Nanobody binding to ribosomal protein bL21

The target was the bacterial large ribosomal subunit protein bL21: MYAIVSIGGQQFKVEKERKIFVNRLKAKEGSTVDFDQVLMIDNDGEVKIGTPVIEGAKVTAKVLSHLKGDKVIVFKKKRRKGYRKKNGHRQYLSQIQIENIEG

The binder started as this nanobody, numbered sequentially along its chain: QVQLQESGGGLVQAGGSLRLSCAASGNIYLIIYMGWYRQAPGKERELVASIHDLGSTKYADSVKGRFTISRDNAKNTVYLQMNSLKPEDTAVYYCAARIVTPDYARGGPLKLSDYWGQGTQVTVSS

Backbone model:
């Protein structure tokens, strides 16, 4: 069983107990969050699909941690050595664990 | 638009083998499953084998142990290895798929549809 859920404007294919990284959430570490922008649920070939979301469906997840992700190094052509040493743009992420898919 | 293209059919002697291929092309968001149906003259179309997105497979009882379905996700292609062929396996074999595509015209980003290939003849002589 898996679902397609929109979180922070991005779409994720999720399964129960899977851990994923999403754009930083406001919820505290250890708290449970619900995502109701469920686009699709596939239960072993029994497919529900939203128009654009499935009413009453939700994905429940636990916030595990808030992280600065890996540095994204932006290279500029003019000074390649300088750009290798600059702090790049950091992505602010939350790691969440999928607890339940309802729909 | 989505298209399914079969290949690999033909004439073979009983006890022989064939390998069917089916490639899906077009504006595909996600393939739920792909598989094969067959239709012998005067008979209804029946499921032969299918493979789901998460890897589970189904087989008709009449082909279990002789046919194997597999896939190459990078190419959106499914294969049917048909071994120990019997004359009763003679049929037109159709690729079938359940595919999610974008559907901006219906107010949603996704649409679920079933697609069929044109069919490929498999003839097993005794």
């Amino acid at each position: 069983m898996y679902a397609i859920v929109s979180i922070g404007g991005q779409q994720f294919k999720v399964e129960k107990e899977r851990k994923i990284f999403v754009n930083r959430l406001k919820a505290k570490e250890g708290s449970t969050v619900d995502f109701d922008q469920v686009l699709m649920i596939d239960n072993d070939g029994e497919v529900k699909i939203g128009t654009p979301v499935i009413e009453g469906a939700k994905v429940t997840a636990k916030v595990l941690s808030h992280l600065k992700g890996d540095k994204v190094i932006v290279f500029k052509k003019k000074r390649r050595k300088g750009y290798r040493k600059k702090n790049g743009h950091r992505q602010y992420l939350s790691q969440i664990q999928i607890e339940n898919i309802e729909g | 638009q989505v298209q399914l293209q079969e290949s690999g059919g033909g004439l073979v002697q009983a006890g022989g083998s064939l390998r069917l291929s089916c490639a899906a092309s077009g504006n595909i968001y996600l393939i739920i499953y792909m598989g094969w149906y067959r239709q012998a003259p005067g008979k209804e179309r029946e499921l032969v084998a299918s493979i789901h997105d998460l890897g589970s497979t189904k087989y008709a009882d009449s082909v279990k142990g002789r046919f194997t379905i597999s896939r190459d996700n990078a190419k959106n292609t499914v294969y049917l290895q048909m071994n120990s062929l019997k004359p009763e396996d003679t049929a037109v074999y159709y690729c079938a798929a359940r595919i999610v595509t974008p559907d901006y015209a219906r107010g949603g980003p996704l649409k679920l549809s079933d697609y069929w290939g044109q069919g490929t003849q498999v003839t097993v002589s005794s």

All structures and changes in binding were computed predictions, with nothing measured in the laboratory.

The first variant combined the binder edits Y29→L in CDR1 and R98→N in CDR3, and was predicted to bind worse than the start. Y29 had made a hydrogen bond to target Q11, while R98 had just grazed target G45. The variant could not be placed reliably on the target, so its contacts offered no explanation. The starting sequence remained the working design.

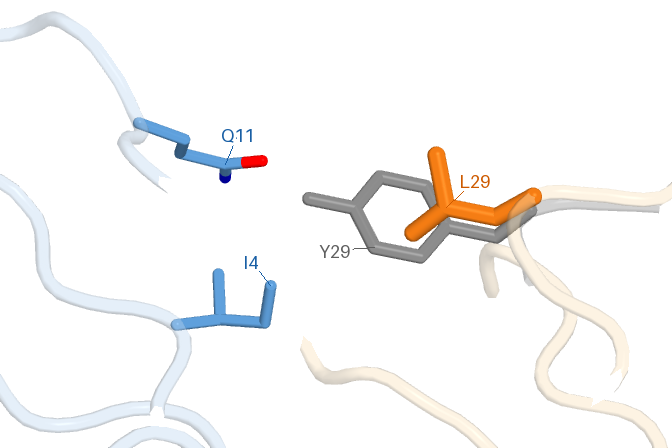
Y29→L near target I4 and Q11, with the variant laid onto the earlier pose, the old side chain gray, the new one orange and target residues blue. The close-ups each come from a single predicted structure, whose polar contacts are dashed; a bond that most other predictions lack is treated as absent in the text.

With H52→S in CDR2 and P109→I in CDR3, predicted affinity fell. Binder H52 had hydrogen-bonded to target D42, and binder P109 had rested against target P52. Serine may have been too short to reach the aspartate, and losing proline may have loosened the loop, but no dependable pose emerged to support either idea.

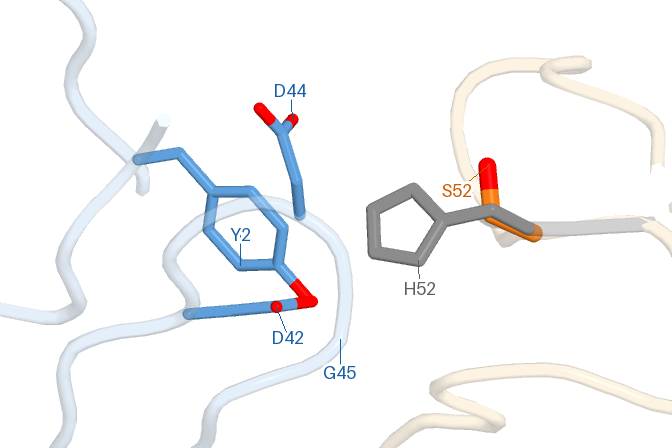
H52→S near target Y2, D42, D44 and G45, with the variant laid onto the earlier pose.

Pairing H52→R with K111→I in CDR3 also lowered predicted affinity. Arginine replaced the histidine that bonded to target D42, whereas K111 had made no lasting contact. A positive side chain might seem suited to a nearby aspartate, but the placement of this variant was too uncertain to show whether they met.

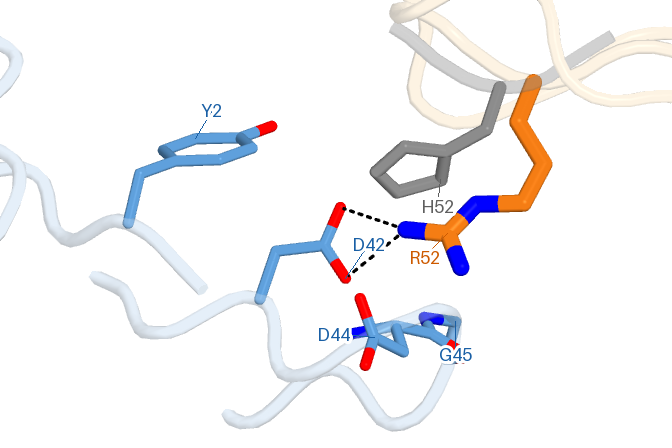
H52→R shown with target Y2, D42, D44 and G45.

The single edit G108→L in CDR3 was predicted to bind better. Glycine had only brushed T51 and P52 in a target loop. Leucine lay against T51, and elsewhere binder I32 gained contact with target D42. The added side chain probably covered surface that glycine had left open. This variant became the working design.

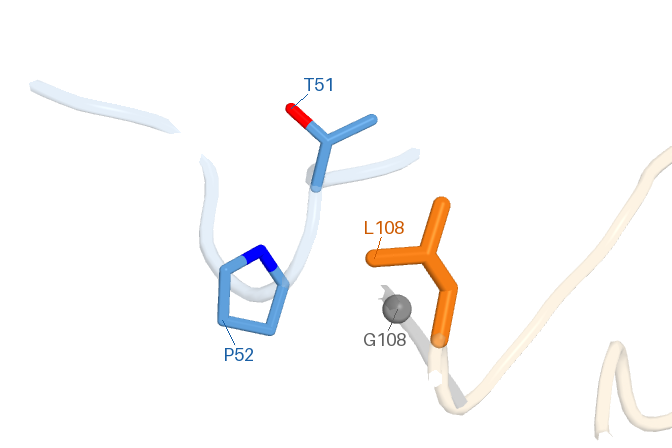
G108→L beside target T51 and P52.

Two CDR1 edits, Y29→V and L30→I, came next, and predicted affinity rose. V29 gave up the hydrogen bond to target Q11 and only skimmed I4 and Q11, so that bond appeared dispensable. L30 had touched target Y2 and M40, and I30 extended this patch to I4 and K13. Binder L54, V100 and P109 also gained contacts with target M1, M40 and L39, respectively. Isoleucine, which branches closer to the backbone, may have fitted these strands better, although neither edit was tested alone. Both were carried forward.

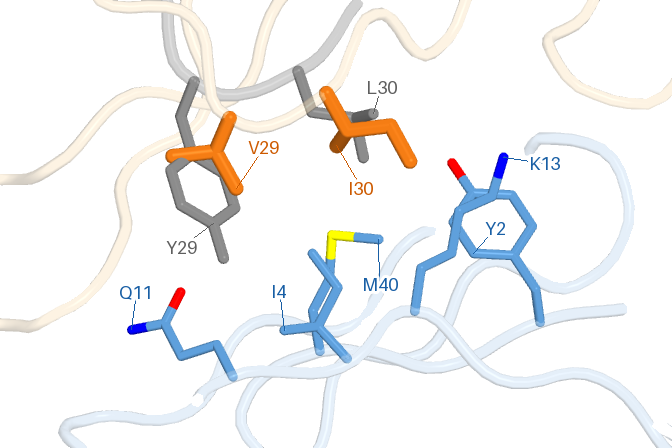
L30→I and Y29→V with target Y2, I4, Q11, K13 and M40.

The variant carrying Y33→D in CDR1 was predicted to bind far better. Neither tyrosine nor aspartate made steady contact with the target, so direct contacts did not explain the gain. Elsewhere, binder H52 settled against target D42, R98 formed a hydrogen bond to the backbone of target G45, and L108 reached target P52. Trading a bulky ring for a small acidic group may have let the surrounding loops seat more closely. D33 joined the working design.

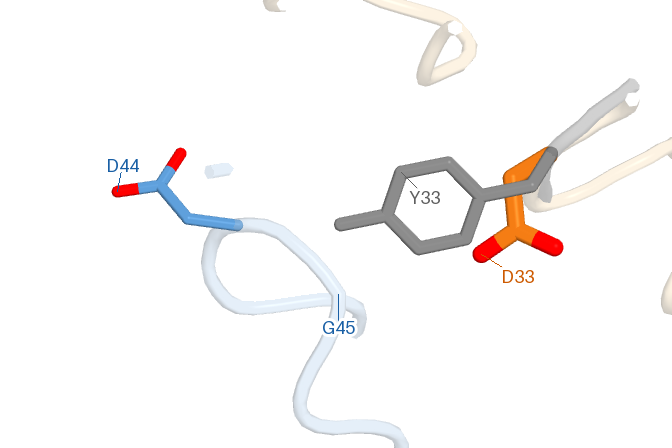
Y33→D shown with target D44 and G45.

After R98→Y in CDR3, predicted affinity fell sharply. The arginine had hydrogen-bonded to the backbone of target G45, and tyrosine found no lasting partner. A long, flexible hydrogen-bond donor probably reached this target loop in a way that a rigid ring could not. R98 was retained.

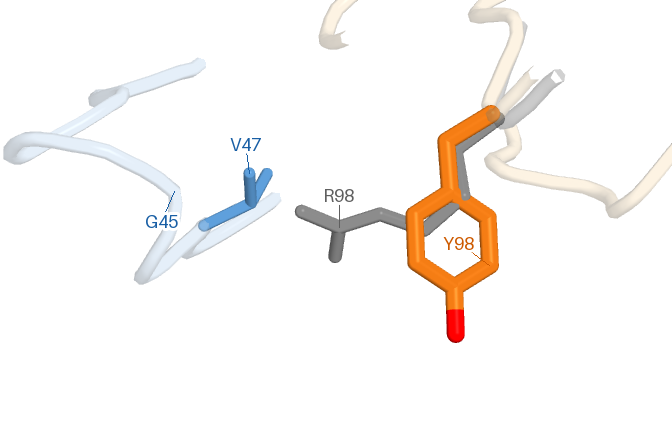
R98→Y near target G45 and V47.

Making I30→L in CDR1 together with V100→L in CDR3 gave a variant predicted to bind worse. L30 kept target Y2 and K13 but lost I4 and M40. L100 touched target I49 as well as M40, and binder L110 gained M40, yet binder I32 lost M40 and L112 lost I49. The hydrophobic contacts had been redistributed, apparently into a poorer fit, and neither edit was kept.

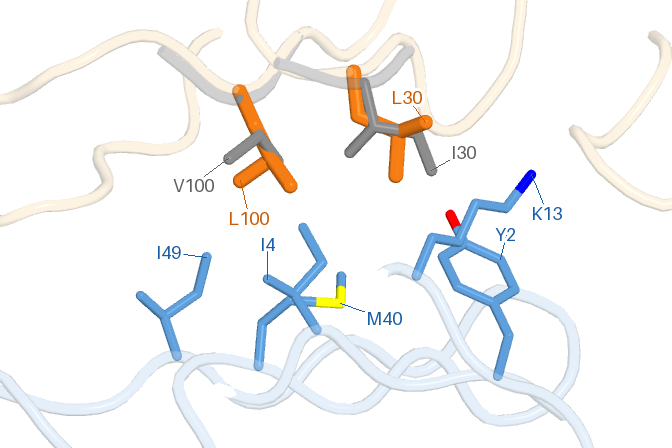
I30→L and V100→L with target Y2, I4, K13, M40 and I49.

Predicted affinity also dropped with V100→G alone. Valine had leaned on target M40, whereas glycine made no steady contact. Binder L110 shifted from target L39 to M40 and I49, and L112 lost target I49. Removing the side chain probably left a gap that this rearrangement did not make up for, so V100 stayed.

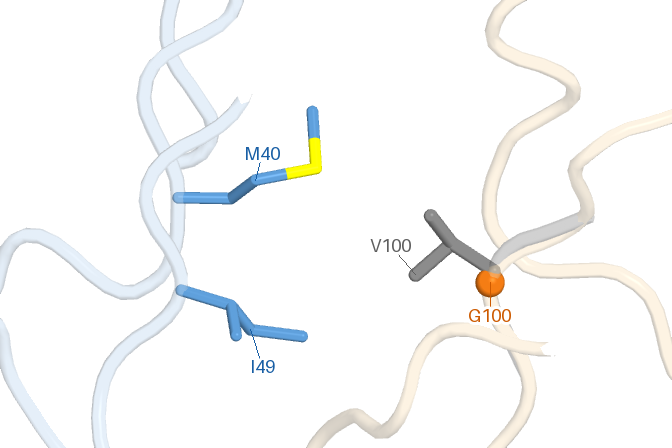
V100→G beside target M40 and I49.

The CDR3 pair L108→F and L110→I was predicted to bind far worse. F108 kept target T51 but lost P52. I110 held target L39 and added I49, while binder V100 came away from target M40. The aromatic ring may have suited the target loop less well than leucine, but the effects of the two edits could not be separated.

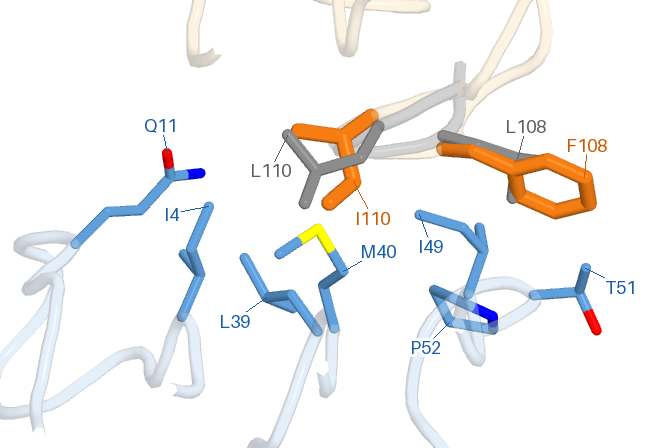
L110→I and L108→F with target residues including L39, M40, I49, T51 and P52.

In CDR2, D53→S lowered predicted affinity. Aspartate had lain against target Y2 and formed a salt bridge with target K13. Serine made a hydrogen bond to Y2 but had no charge to offer the lysine. The new bond was apparently worth less than the interactions it replaced, and D53 remained.

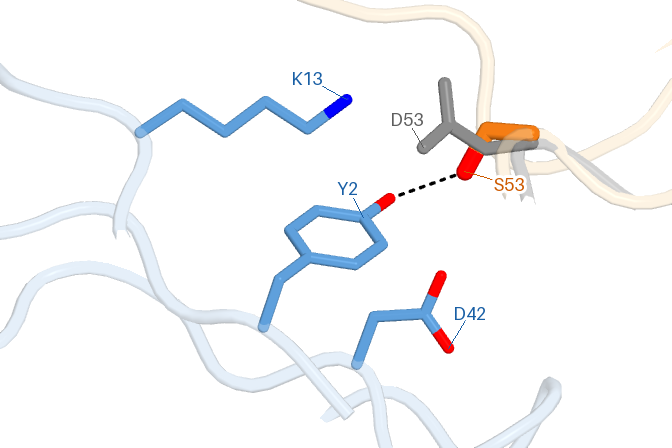
D53→S near target Y2, K13 and D42.

A variant with P102→R in CDR3 was predicted to bind worse. Proline had made no steady contact, and arginine added a hydrogen bond to target Q11, but binder L108 lost its contact with target P52. Proline restricts the backbone, so it may have helped by holding CDR3 in shape. The edit was dropped.

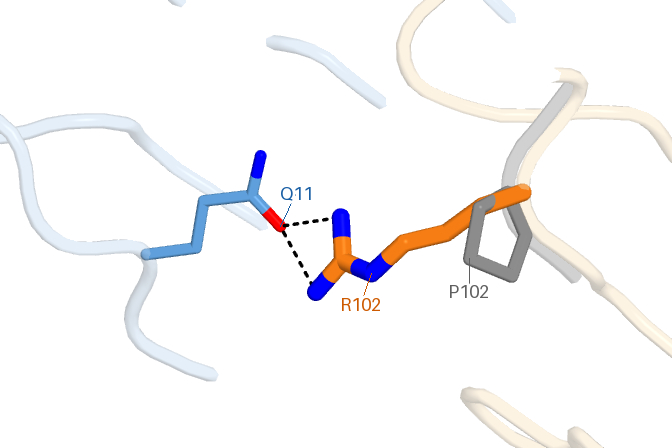
P102→R shown with target Q11.

The edit I32→L in CDR1 brought a large fall in predicted affinity. Isoleucine had contacted target M40, D42 and V47, and leucine kept only M40 and V47. Binder I30 also lost target M40, and H52 lost target D44. Since these side chains are isomers, the result suggested that shape mattered here, both for direct contact and for positioning nearby residues.

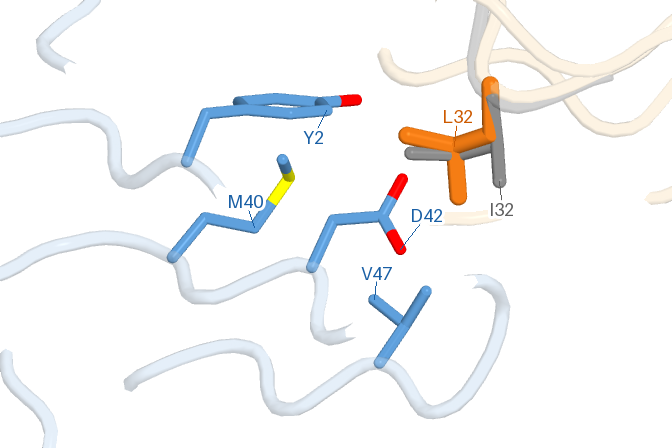
I32→L among target Y2, M40, D42 and V47.

When I30→R and H52→K were combined, the variant was predicted to bind far worse. R30 still touched target Y2 and K13, but lost I4 and M40 and put its positive charge close to that of K13. In the working design, H52 had lain against target D42 and D44 and hydrogen-bonded to D42 and the G45 backbone. K52 touched D44 and G45 and bonded to the D44 backbone, leaving D42 behind. Binder D53 also lost its salt bridge and sat near the like charge of target D42. Repulsion and lost hydrophobic contact probably both contributed.

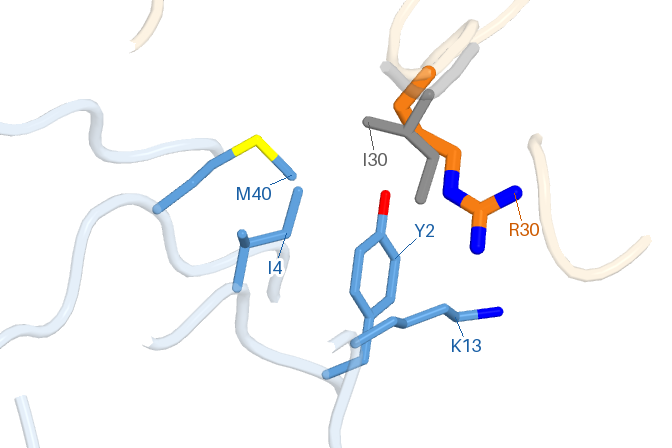
I30→R with target Y2, I4, K13 and M40.

Predicted affinity was about unchanged by L110→H in CDR3. Leucine had rested on target L39, while histidine only grazed I49. Binder V100 gained target I49 and P109 gained M40, but I32, L108 and P109 lost target M40, T51 and P52, respectively. Gains and losses may have roughly cancelled, suggesting some tolerance at this position. The working design kept L110.

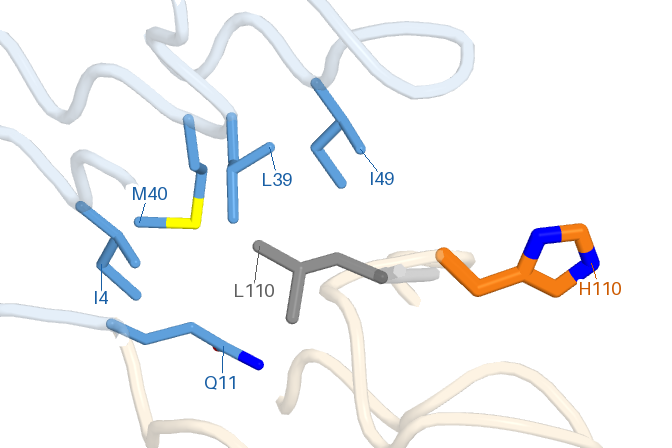
L110→H near target I4, Q11, L39, M40 and I49.

With V29→L in CDR1 and L108→F in CDR3, predicted affinity fell steeply. L29 lacked even the light contact that valine had made with target I4 and Q11. F108 left target T51 and P52 for Q11 and L39, and binder P109 lost both L39 and P52. The ring may have displaced its neighbour. Both variants containing F108 had now fared badly, although each carried another edit.

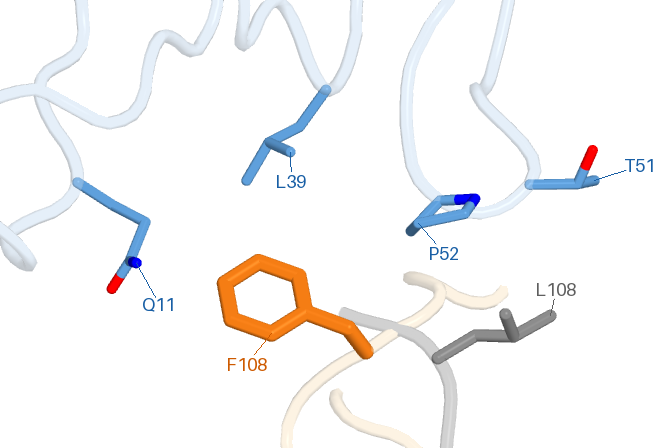
L108→F with target Q11, L39, T51 and P52.

The combination of H52→Y and P109→M was predicted to bind far worse. Tyrosine touched only target G45 and made none of the histidine's hydrogen bonds. M109 left target L39 and lay against T51 and P52, both of which binder L108 lost. The larger residues seemed to have disturbed separate parts of the interface, with methionine taking over surface that was already covered.

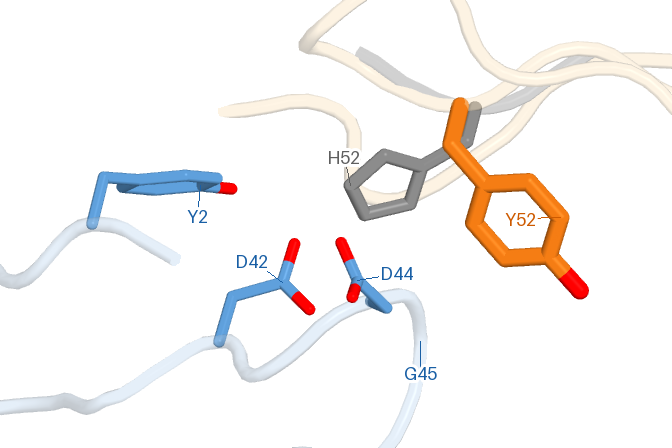
H52→Y beside target Y2, D42, D44 and G45.

Combining H52→K with R98→H lowered predicted affinity. Lysine formed a salt bridge with target D44 and a hydrogen bond to its backbone, replacing the histidine's bonds to D42 and G45. H98 did not keep the arginine's bond to the target G45 backbone, and binder L112 lost target I49. The new salt bridge apparently did not offset these losses, though the share due to each edit was unknown.

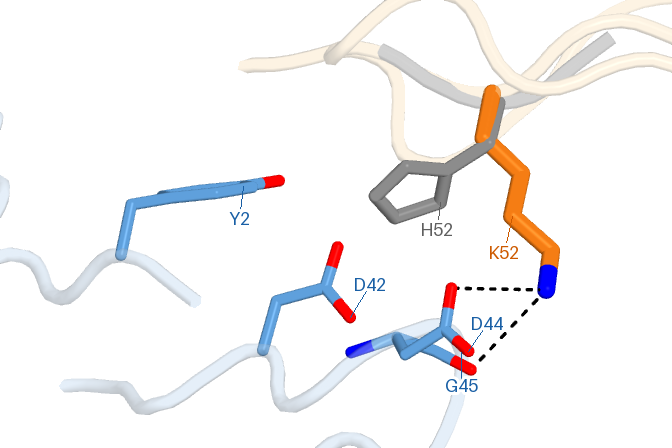
H52→K beside target Y2, D42, D44 and G45.

The best design overall carried Y29→V, L30→I, Y33→D and G108→L. It had a confidently modelled interface and was predicted to bind far better than the start. Its sequence was: QVQLQESGGGLVQAGGSLRLSCAASGNIVIIIDMGWYRQAPGKERELVASIHDLGSTKYADSVKGRFTISRDNAKNTVYLQMNSLKPEDTAVYYCAARIVTPDYARGLPLKLSDYWGQGTQVTVSS

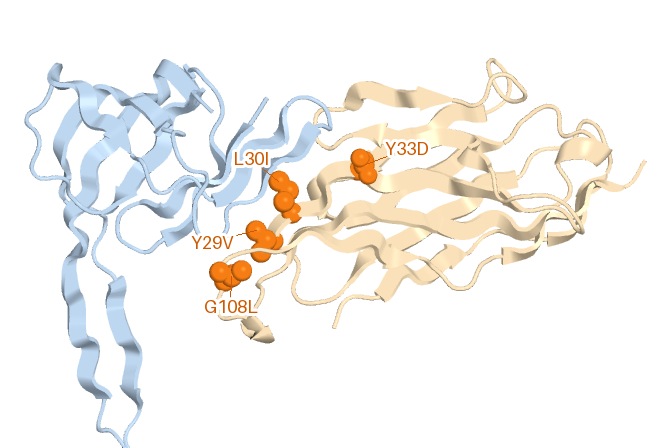
The whole final complex, with the target pale blue, the binder pale orange and the side chains that differ from the start as orange spheres.

The predictions favored closely fitted hydrophobic side chains over the target's strands. Binder I30 covered target Y2, I4, K13 and M40, I32 met M40, D42 and V47, and V100 rested on M40. Isoleucine was preferred to leucine at binder position 32, and probably at 30. Around this core, binder L54 touched target M1 and Y2, and L112 touched V47 and I49, though neither was varied. Binder L108 suited the target loop at T51 and P52, while P109 spanned L39 and P52 and the more tolerant L110 met L39.

Among polar contacts, the predictions favored binder H52 against target D42, D44 and G45, an acidic residue at binder position 53 facing target K13, and R98 reaching the target G45 backbone. Away from direct contact, they favored aspartate over tyrosine at binder position 33 and proline over arginine at 102.

The binder changes to avoid, on these predictions, were reshaping I32, removing the V100 side chain, neutralizing D53 and replacing R98. Paired edits also argued, less directly, against positive charge at position 30, phenylalanine at 108, and substitutions of H52 or P109. A new hydrogen bond or salt bridge was no assurance of higher predicted affinity when existing contacts were lost along the way.